# Reading a nanobody interface through its mutations

The starting design is a 119-residue nanobody modelled against a DUF3786 domain-containing protein from Chloroflexota.

Target sequence: MGLKDKKLVNLQEIEGAVSPHTRQIDMALKTRKEALEYVADVPKLAEFIGGKAESLGIGEDWAISKEIFPGVQVFFIFNRADDEFPSNLRVLFSGDRIKLMKGEDLAGFVILYVIHMLRYVRDSNPGKQLPEVCYRV

Starting design: EVQLVESGGGLVKPGGSLRLSCAASGFTDDFYIDAWFRQAPGKEREFVSKIDDEVFQDYADSVKGRFTISRDNAKNSLYLQMNSLRAEDTAVYYCARRVGSRTRTLTIWGQGTLVTVSS

The two are predicted to dock like this:
Amino acid sequence: MGLKDKKLVNLQEIEGAVSPHTRQIDMALKTRKEALEYVADVPKLAEFIGGKAESLGIGEDWAISKEIFPGVQVFFIFNRADDEFPSNLRVLFSGDRIKLMKGEDLAGFVILYVIHMLRYVRDSNPGKQLPEVCYRV
Amino acid sequence: EVQLVESGGGLVKPGGSLRLSCAASGFTDDFYIDAWFRQAPGKEREFVSKIDDEVFQDYADSVKGRFTISRDNAKNSLYLQMNSLRAEDTAVYYCARRVGSRTRTLTIWGQGTLVTVSS
Repeated sequence: MGLKDKKLVNLQEIEGAVSPHTRQIDMALKTRKEALEYVADVPKLAEFIGGKAESLGIGEDWAISKEIFPGVQVFFIFNRADDEFPSNLRVLFSGDRIKLMKGEDLAGFVILYVIHMLRYVRDSNPGKQLPEVCYRV
Repeated sequence: EVQLVESGGGLVKPGGSLRLSCAASGFTDDFYIDAWFRQAPGKEREFVSKIDDEVFQDYADSVKGRFTISRDNAKNSLYLQMNSLRAEDTAVYYCARRVGSRTRTLTIWGQGTLVTVSS
């Protein structure tokens, strides 16, 4: 099942505008995305946060879905840095019940689970020097 | 045929502002990453900024706080607002779009627009 089989939307599409919550997500992701370069076992990361590894077919290095509320899922989508582009971490949402959630709640869950991913990075890379943000989880 | 066309380059004095545009056509992917790069004379092309949707923007340290990337999906257009320009911002600026599938990623490049910052 690929991305084309699900309607995936960003927070701006859900709220109808850019808001403080969209900026909260942006800051949380951009300050933490380099830490995710240290993930070697994506299925184990997915299991650690109670989510599911996905293959979306959009050029991602990996994607993980997490049901954050019944009928609402968040997708974390990661690209490693390469010789052209820096790393990229983005989130999209799906589900029939997205309208039952406020943008504040969606942003809160994104922040919660990206921090949880960093706990996995710290725990799974003992003895390595990691980005400082991994030690503030 | 997919195509990216930059415009808006020119000559500007230090401290000035300039807005670059990039028109995209022929693309069919629903998800992609748009970016600006630049290449100064005698230097390698360097990353400037990228946007994967309107909320997830990233910038090279050298341009943070001075440059703003934006995208208008209805017009299929990418923009770079450049403020507080400095001589070291002189370069050919390229827009780029990264698209891909499970097995392959592809970066499409525009032809570039020259920005000269000079007294």

Numbering runs sequentially along each chain, not by an antibody scheme. The binder's Ile33, Ala35, Phe37 and Phe47 gather around a target loop carrying Phe85 and Pro86, while Arg98 in CDR3 pairs with that loop's acidic residues. CDR2 lies against a target helix and the strand bearing Asn88 and Arg90, and Phe31 in CDR1 meets a hydrophobic patch.

Every structure and binding outcome here is a computational prediction, not a measurement. Each design is made from, and compared with, the best one so far, called the parent.

## 1. F56D

This CDR2 mutation is predicted to improve binding greatly. The binder's Phe56 rests against target Ile25, Asp26, Leu29, Arg90 and Val91. Aspartate trades that packing for a salt bridge with target Lys33 and a hydrogen bond to the Leu89 backbone, although it sits near the like-charged Asp26.

Elsewhere, the backbones of binder Tyr32 and Asp53 gain hydrogen bonds to target Arg90 and Asn10, respectively, and binder Val55 reaches target Ile25. Removing the bulky ring may let the loops settle better. This design becomes the parent.

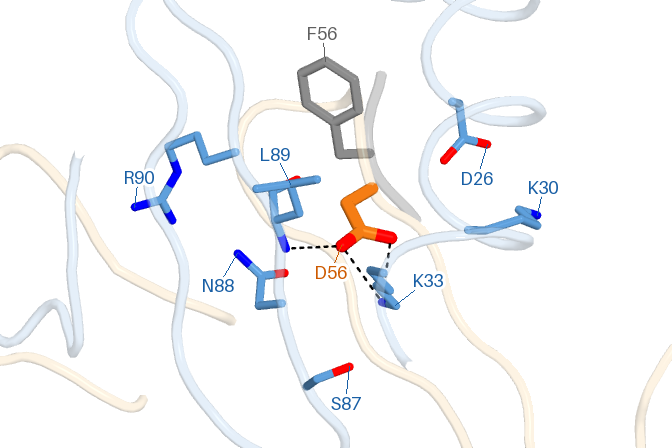
F56D, with the old side chain in gray, the new one in orange and target residues, including Asp26, Lys33 and Leu89, in blue. In every panel, a dashed line is a polar contact in that particular model; the text counts only contacts that most of the models share.

## 2. E54F

Predicted binding is much weaker with E54F in CDR2. The binder's Glu54 only grazes target Gln12 and Thr22, whereas phenylalanine lies against target Leu3 and Leu92 in a shifted pose. Binder Asp56 gains contacts, but Phe31 loses its packing against target Arg90 and Leu92, and binder Tyr32 loses its backbone hydrogen bond. The new ring seems to compete with CDR1 for the same patch.

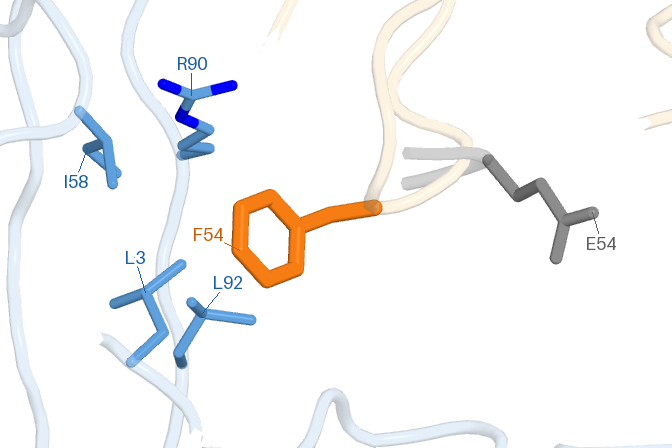
E54F near target Leu3, Ile58, Arg90 and Leu92, with the parent laid onto the new pose.

## 3. V55D

V55D, also in CDR2, is predicted to be strongly deleterious. The parent's Val55 touches target Ile25, but the variant cannot be placed reliably. A carboxylate probably suits this hydrophobic contact poorly, especially with target Asp26 nearby.

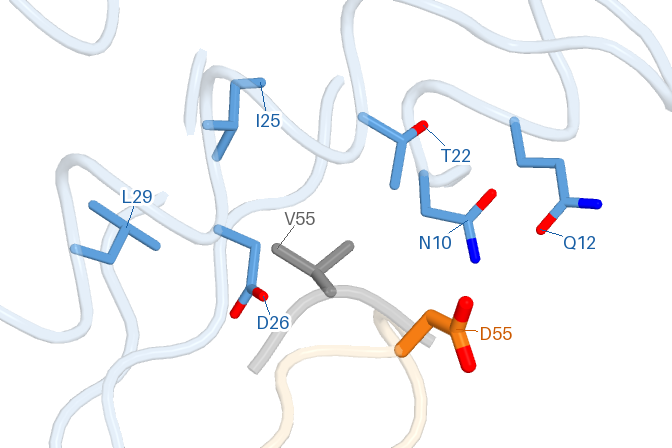
V55D laid onto the parent's pose, beside target Thr22, Ile25 and Asp26.

## 4. R98D

Reversing this CDR3 charge makes predicted affinity far lower. Binder Arg98 forms salt bridges with target Asp82 and Glu84 and leans on Phe85. No dependable pose emerges for the variant, but a short, negative side chain would be expected to lose that reach and repel the acidic loop.

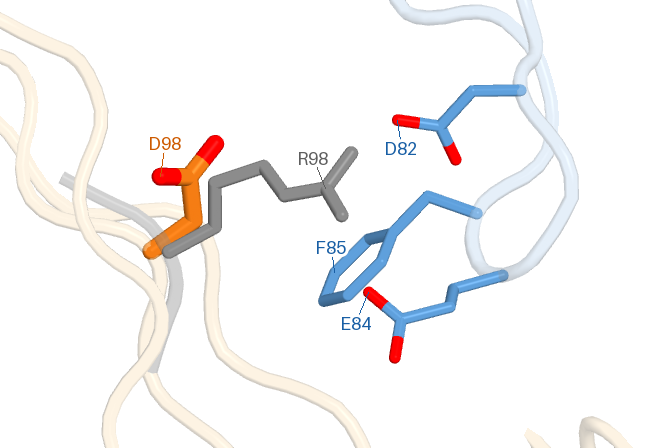
R98D laid onto the parent's pose, with target Asp82, Glu84 and Phe85.

## 5. I33T, Q57T, G100Y and T105K

Together, these mutations across the three CDRs are predicted to impair binding. Binder Thr33 keeps target Phe85 but exchanges packing against Asn88 for a hydrogen bond to Arg90. Binder Tyr100 reaches target Asn79, and binder Lys105 leaves target Gly59 for a salt bridge with Asp82.

However, binder position 57 loses its backbone hydrogen bonds to target Asp26 and Lys30, and binder Lys50 and Asp52 lose packing. These CDR2 losses may outweigh the gains, though no single mutation can be blamed.

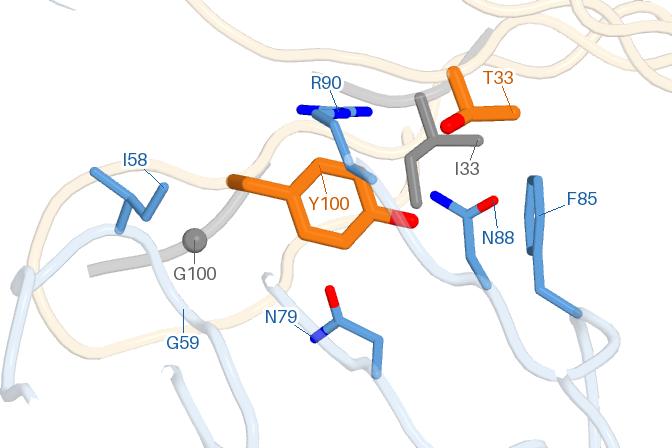
I33T and G100Y with target residues including Asn79, Phe85, Asn88 and Arg90.

## 6. I33V

Shortening this CDR1 side chain is predicted to impair binding severely. Binder Ile33 touches both Phe85 and Asn88 on the target, while valine reaches only Phe85. In this parent, the extra carbon appears to matter for spanning the two.

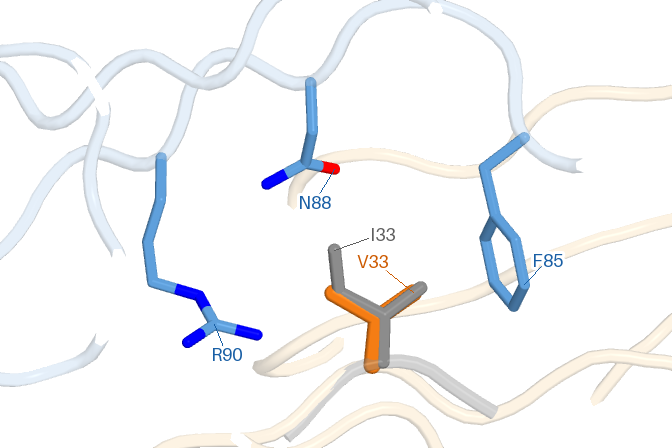
I33V beside target Phe85, Asn88 and Arg90.

## 7. I33L

With leucine at the same position, predicted binding is again much weaker. Contact with target Phe85 survives and contact with Asn88 does not, and binder Phe31, Asp53 and Val55 also lose contacts. Leucine matches isoleucine in size but branches differently, so shape seems to count as well as volume.

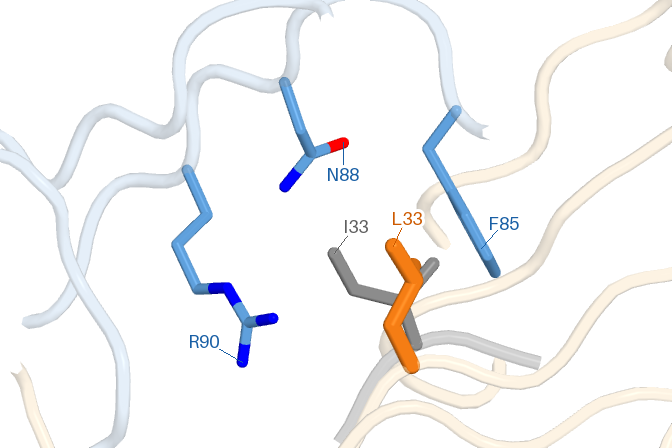
I33L beside target Phe85, Asn88 and Arg90.

## 8. I33T, V55G, D56Y and G100V

This combination, spread over all three CDRs, is predicted to be highly deleterious. It removes the valine that touches target Ile25 and the aspartate that pairs with target Lys33, alters the residue against Phe85, and adds bulk near Gly59. Without a trustworthy pose, these remain only possible causes.

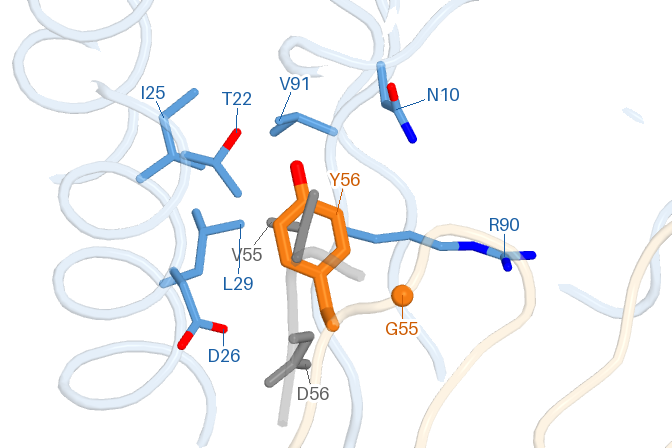
D56Y and V55G with target residues including Ile25, Asp26, Leu29 and Arg90.

## 9. D56Y, Q57I, R102S and T103P

Predicted affinity falls sharply with these CDR2 and CDR3 mutations, and the binder's placement is uncertain. Tyrosine cannot keep the salt bridge from binder Asp56 to target Lys33. The other mutations may disturb the backbone bonds of binder Gln57 or the contact of Arg102 with target Gly57. Binder Thr103 has no stable partner, but proline could reshape its loop.

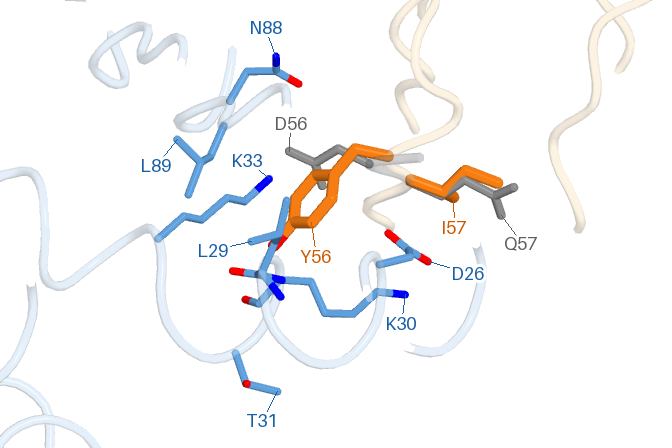
D56Y and Q57I laid onto the parent's pose, near target Asp26, Lys30 and Lys33.

## 10. D52G, G100K, S101P and T107S

These CDR2 and CDR3 mutations are predicted to weaken binding greatly. In the parent, Asp52 hydrogen-bonds to target Asn88 and forms a salt bridge with Arg90, and glycine has no side chain to do either. Proline lacks the amide hydrogen that binder Ser101 may use in its backbone bond with target Gly59. Binder Thr107 touches target Phe85, while binder Gly100 makes little contact. The variant has no reliable pose, and the effects cannot be separated.

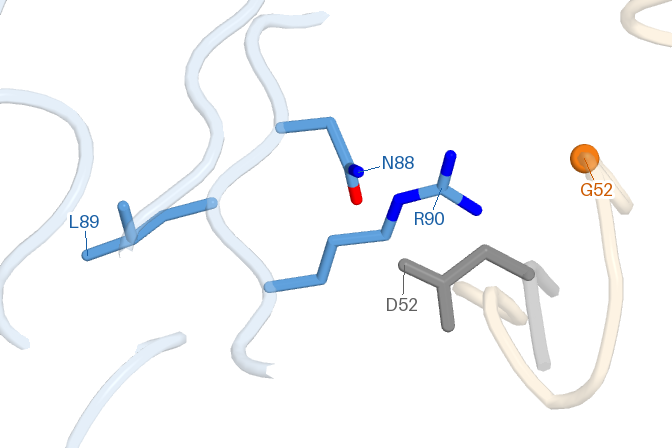
D52G with target Asn88, Leu89 and Arg90.

## 11. F31Y, I33V, R102S and T105K

This set of CDR1 and CDR3 mutations is predicted to be beneficial. Binder Tyr31 keeps target Leu3, Ile58 and Arg90, gives up Leu92, adds Gly59, Glu60 and Ile77, and hydrogen-bonds to Asn79. Where binder Arg102 rested on target Gly57, serine forms backbone and side-chain hydrogen bonds with target Asp61. Binder Lys105 replaces a contact with target Gly59 by salt bridges to the acidic Asp82 and Asp83.

Binder Val33 now touches both target Phe85 and Asn88, unlike in design 6, which suggests that its fit depends on its surroundings. Binder Asp30 also engages the target's N-terminus, while binder Lys50, Asp53 and Asp56 lose contacts. The credit belongs to the whole set, which is carried forward with F56D as the new parent.

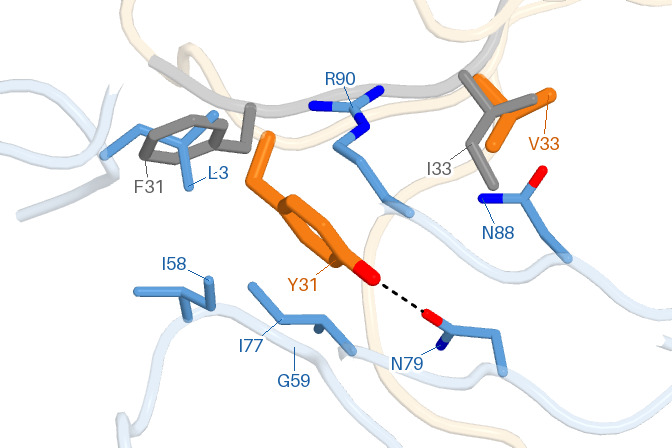
F31Y and I33V with target residues including Leu3, Ile58, Asn79 and Asn88.

## 12. Y31A, G100Y, S101T and T107Q

Predicted binding is far weaker after these CDR1 and CDR3 changes, and no pose is convincing. Alanine strips away the broad packing of binder Tyr31 and its hydrogen bond to target Asn79. Larger residues at binder positions 100 and 101 could also upset backbone bonds to target Asn79 and Gly59. Binder Thr107 has only marginal contact to lose.

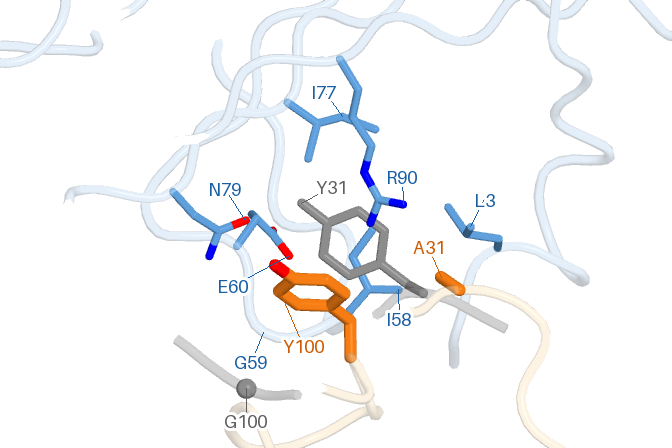
Y31A and G100Y with target residues including Leu3, Gly59, Ile77 and Asn79.

## 13. G100V

On its own, this CDR3 mutation is predicted to be strongly deleterious. The backbone of binder Gly100 hydrogen-bonds to target Asn79, whereas valine sits against target Gly59 instead. Binder Tyr31 gains a bond to target Asn88, but binder Asp30 loses its hold on target Leu3 and Lys4. Glycine's small size or backbone freedom probably allows a fit that valine disturbs.

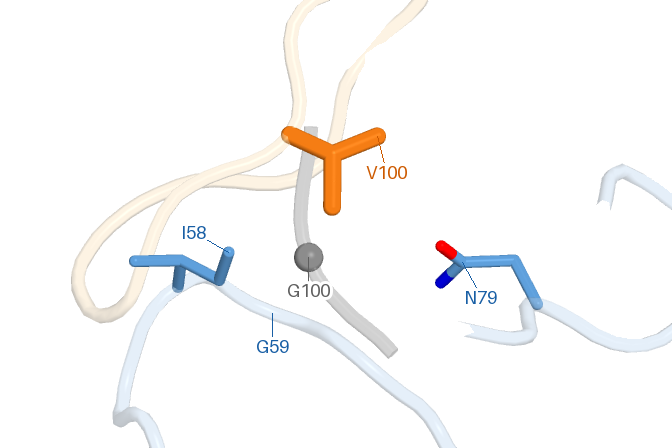
G100V beside target Ile58, Gly59 and Asn79.

## 14. D29E, G100V, S101R and K105L

This design has much lower predicted affinity. In CDR3, Leu105 touches target Gly59 in place of the salt bridges to Asp82 and Asp83. Binder Arg101 loses serine's contacts with target Gly59 and Asp61, and binder Val100 swaps the bond to target Asn79 for packing against Ile58. In CDR1, position 29 makes little contact either way, and Asp30 again loses contacts. Since G100V is so costly alone, the share of the other mutations is unclear.

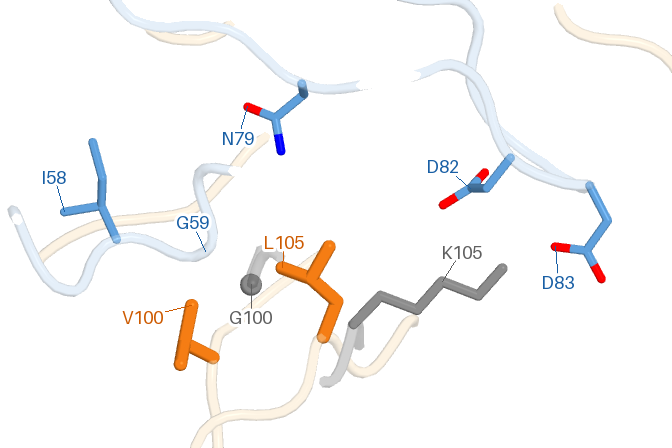
K105L and G100V with target Ile58, Gly59, Asn79, Asp82 and Asp83.

## 15. D30T

D30T in CDR1 is predicted to impair binding greatly. Binder Asp30 nestles against target Gly2 and Leu3 and hydrogen-bonds to the backbone of Leu3 and Lys4, while threonine makes no lasting contact. Despite some gains elsewhere, binder Tyr31 also loses target Gly59, Ile77 and Asn79. A carboxylate is a good partner for backbone amides and may hold this loop in place.

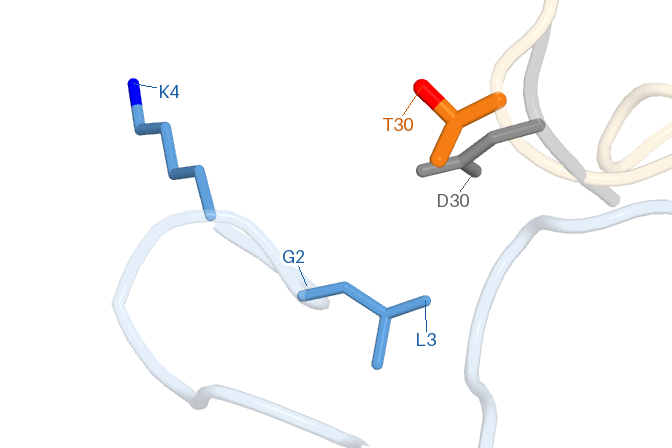
D30T with target Gly2, Leu3 and Lys4.

## 16. D30I, G100N, S102H and K105Y

These CDR1 and CDR3 mutations make predicted binding much weaker. Each replaces a residue with a polar link to the target: in order, to the N-terminal backbone, Asn79, Asp61, and Asp82 with Asp83. Losing those links is a plausible cause, but the modelled complex is too uncertain to confirm it.

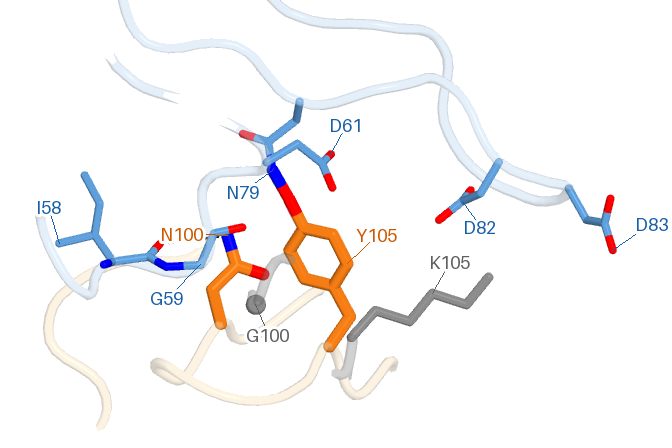
K105Y and G100N with target residues including Asp61, Asn79, Asp82 and Asp83.

## The resulting design

Design 11 is the best overall, carrying F31Y, I33V, F56D, R102S and T105K. Its interface is modelled with confidence, and its predicted binding is far stronger than that of the starting design.

Final sequence: EVQLVESGGGLVKPGGSLRLSCAASGFTDDYYVDAWFRQAPGKEREFVSKIDDEVDQDYADSVKGRFTISRDNAKNSLYLQMNSLRAEDTAVYYCARRVGSSTRKLTIWGQGTLVTVSS

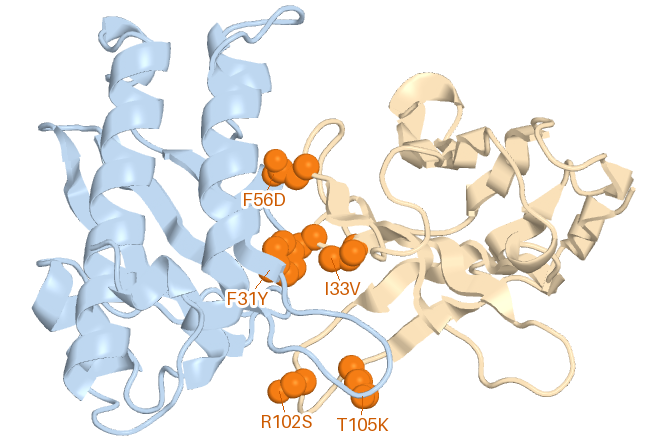
The whole final complex, with the target in pale blue, the binder in pale orange and the side chains that differ from the start as orange spheres.

## What this target wants from a binder

The predictions favor hydrophobic side chains at binder positions 33, 35, 37 and 47 around target Phe85 and Pro86. The acidic part of that loop, Asp82 to Glu84, is matched by positive charge from binder Arg45, Arg98 and Lys105. Conversely, target Arg90 pairs with binder Asp52 and Asp53, and target Lys33 with binder Asp58. Aspartate is favored over phenylalanine at binder position 56, although its salt bridge is absent from the final model.

In CDR1, the favored arrangement has Asp30 against the target's N-terminal backbone and Tyr31 combining ring packing with a hydrogen bond. In CDR3, the small Gly100, Ser101 and Ser102 bring their backbones to target Asn79, Gly59 and Asp61.

On the binder, the predictions argue against aspartate at 55 or 98, phenylalanine at 54, and replacing Asp30 or Gly100. They also call for care at position 33, where even conservative changes are costly when made alone, and valine is retained only alongside other mutations.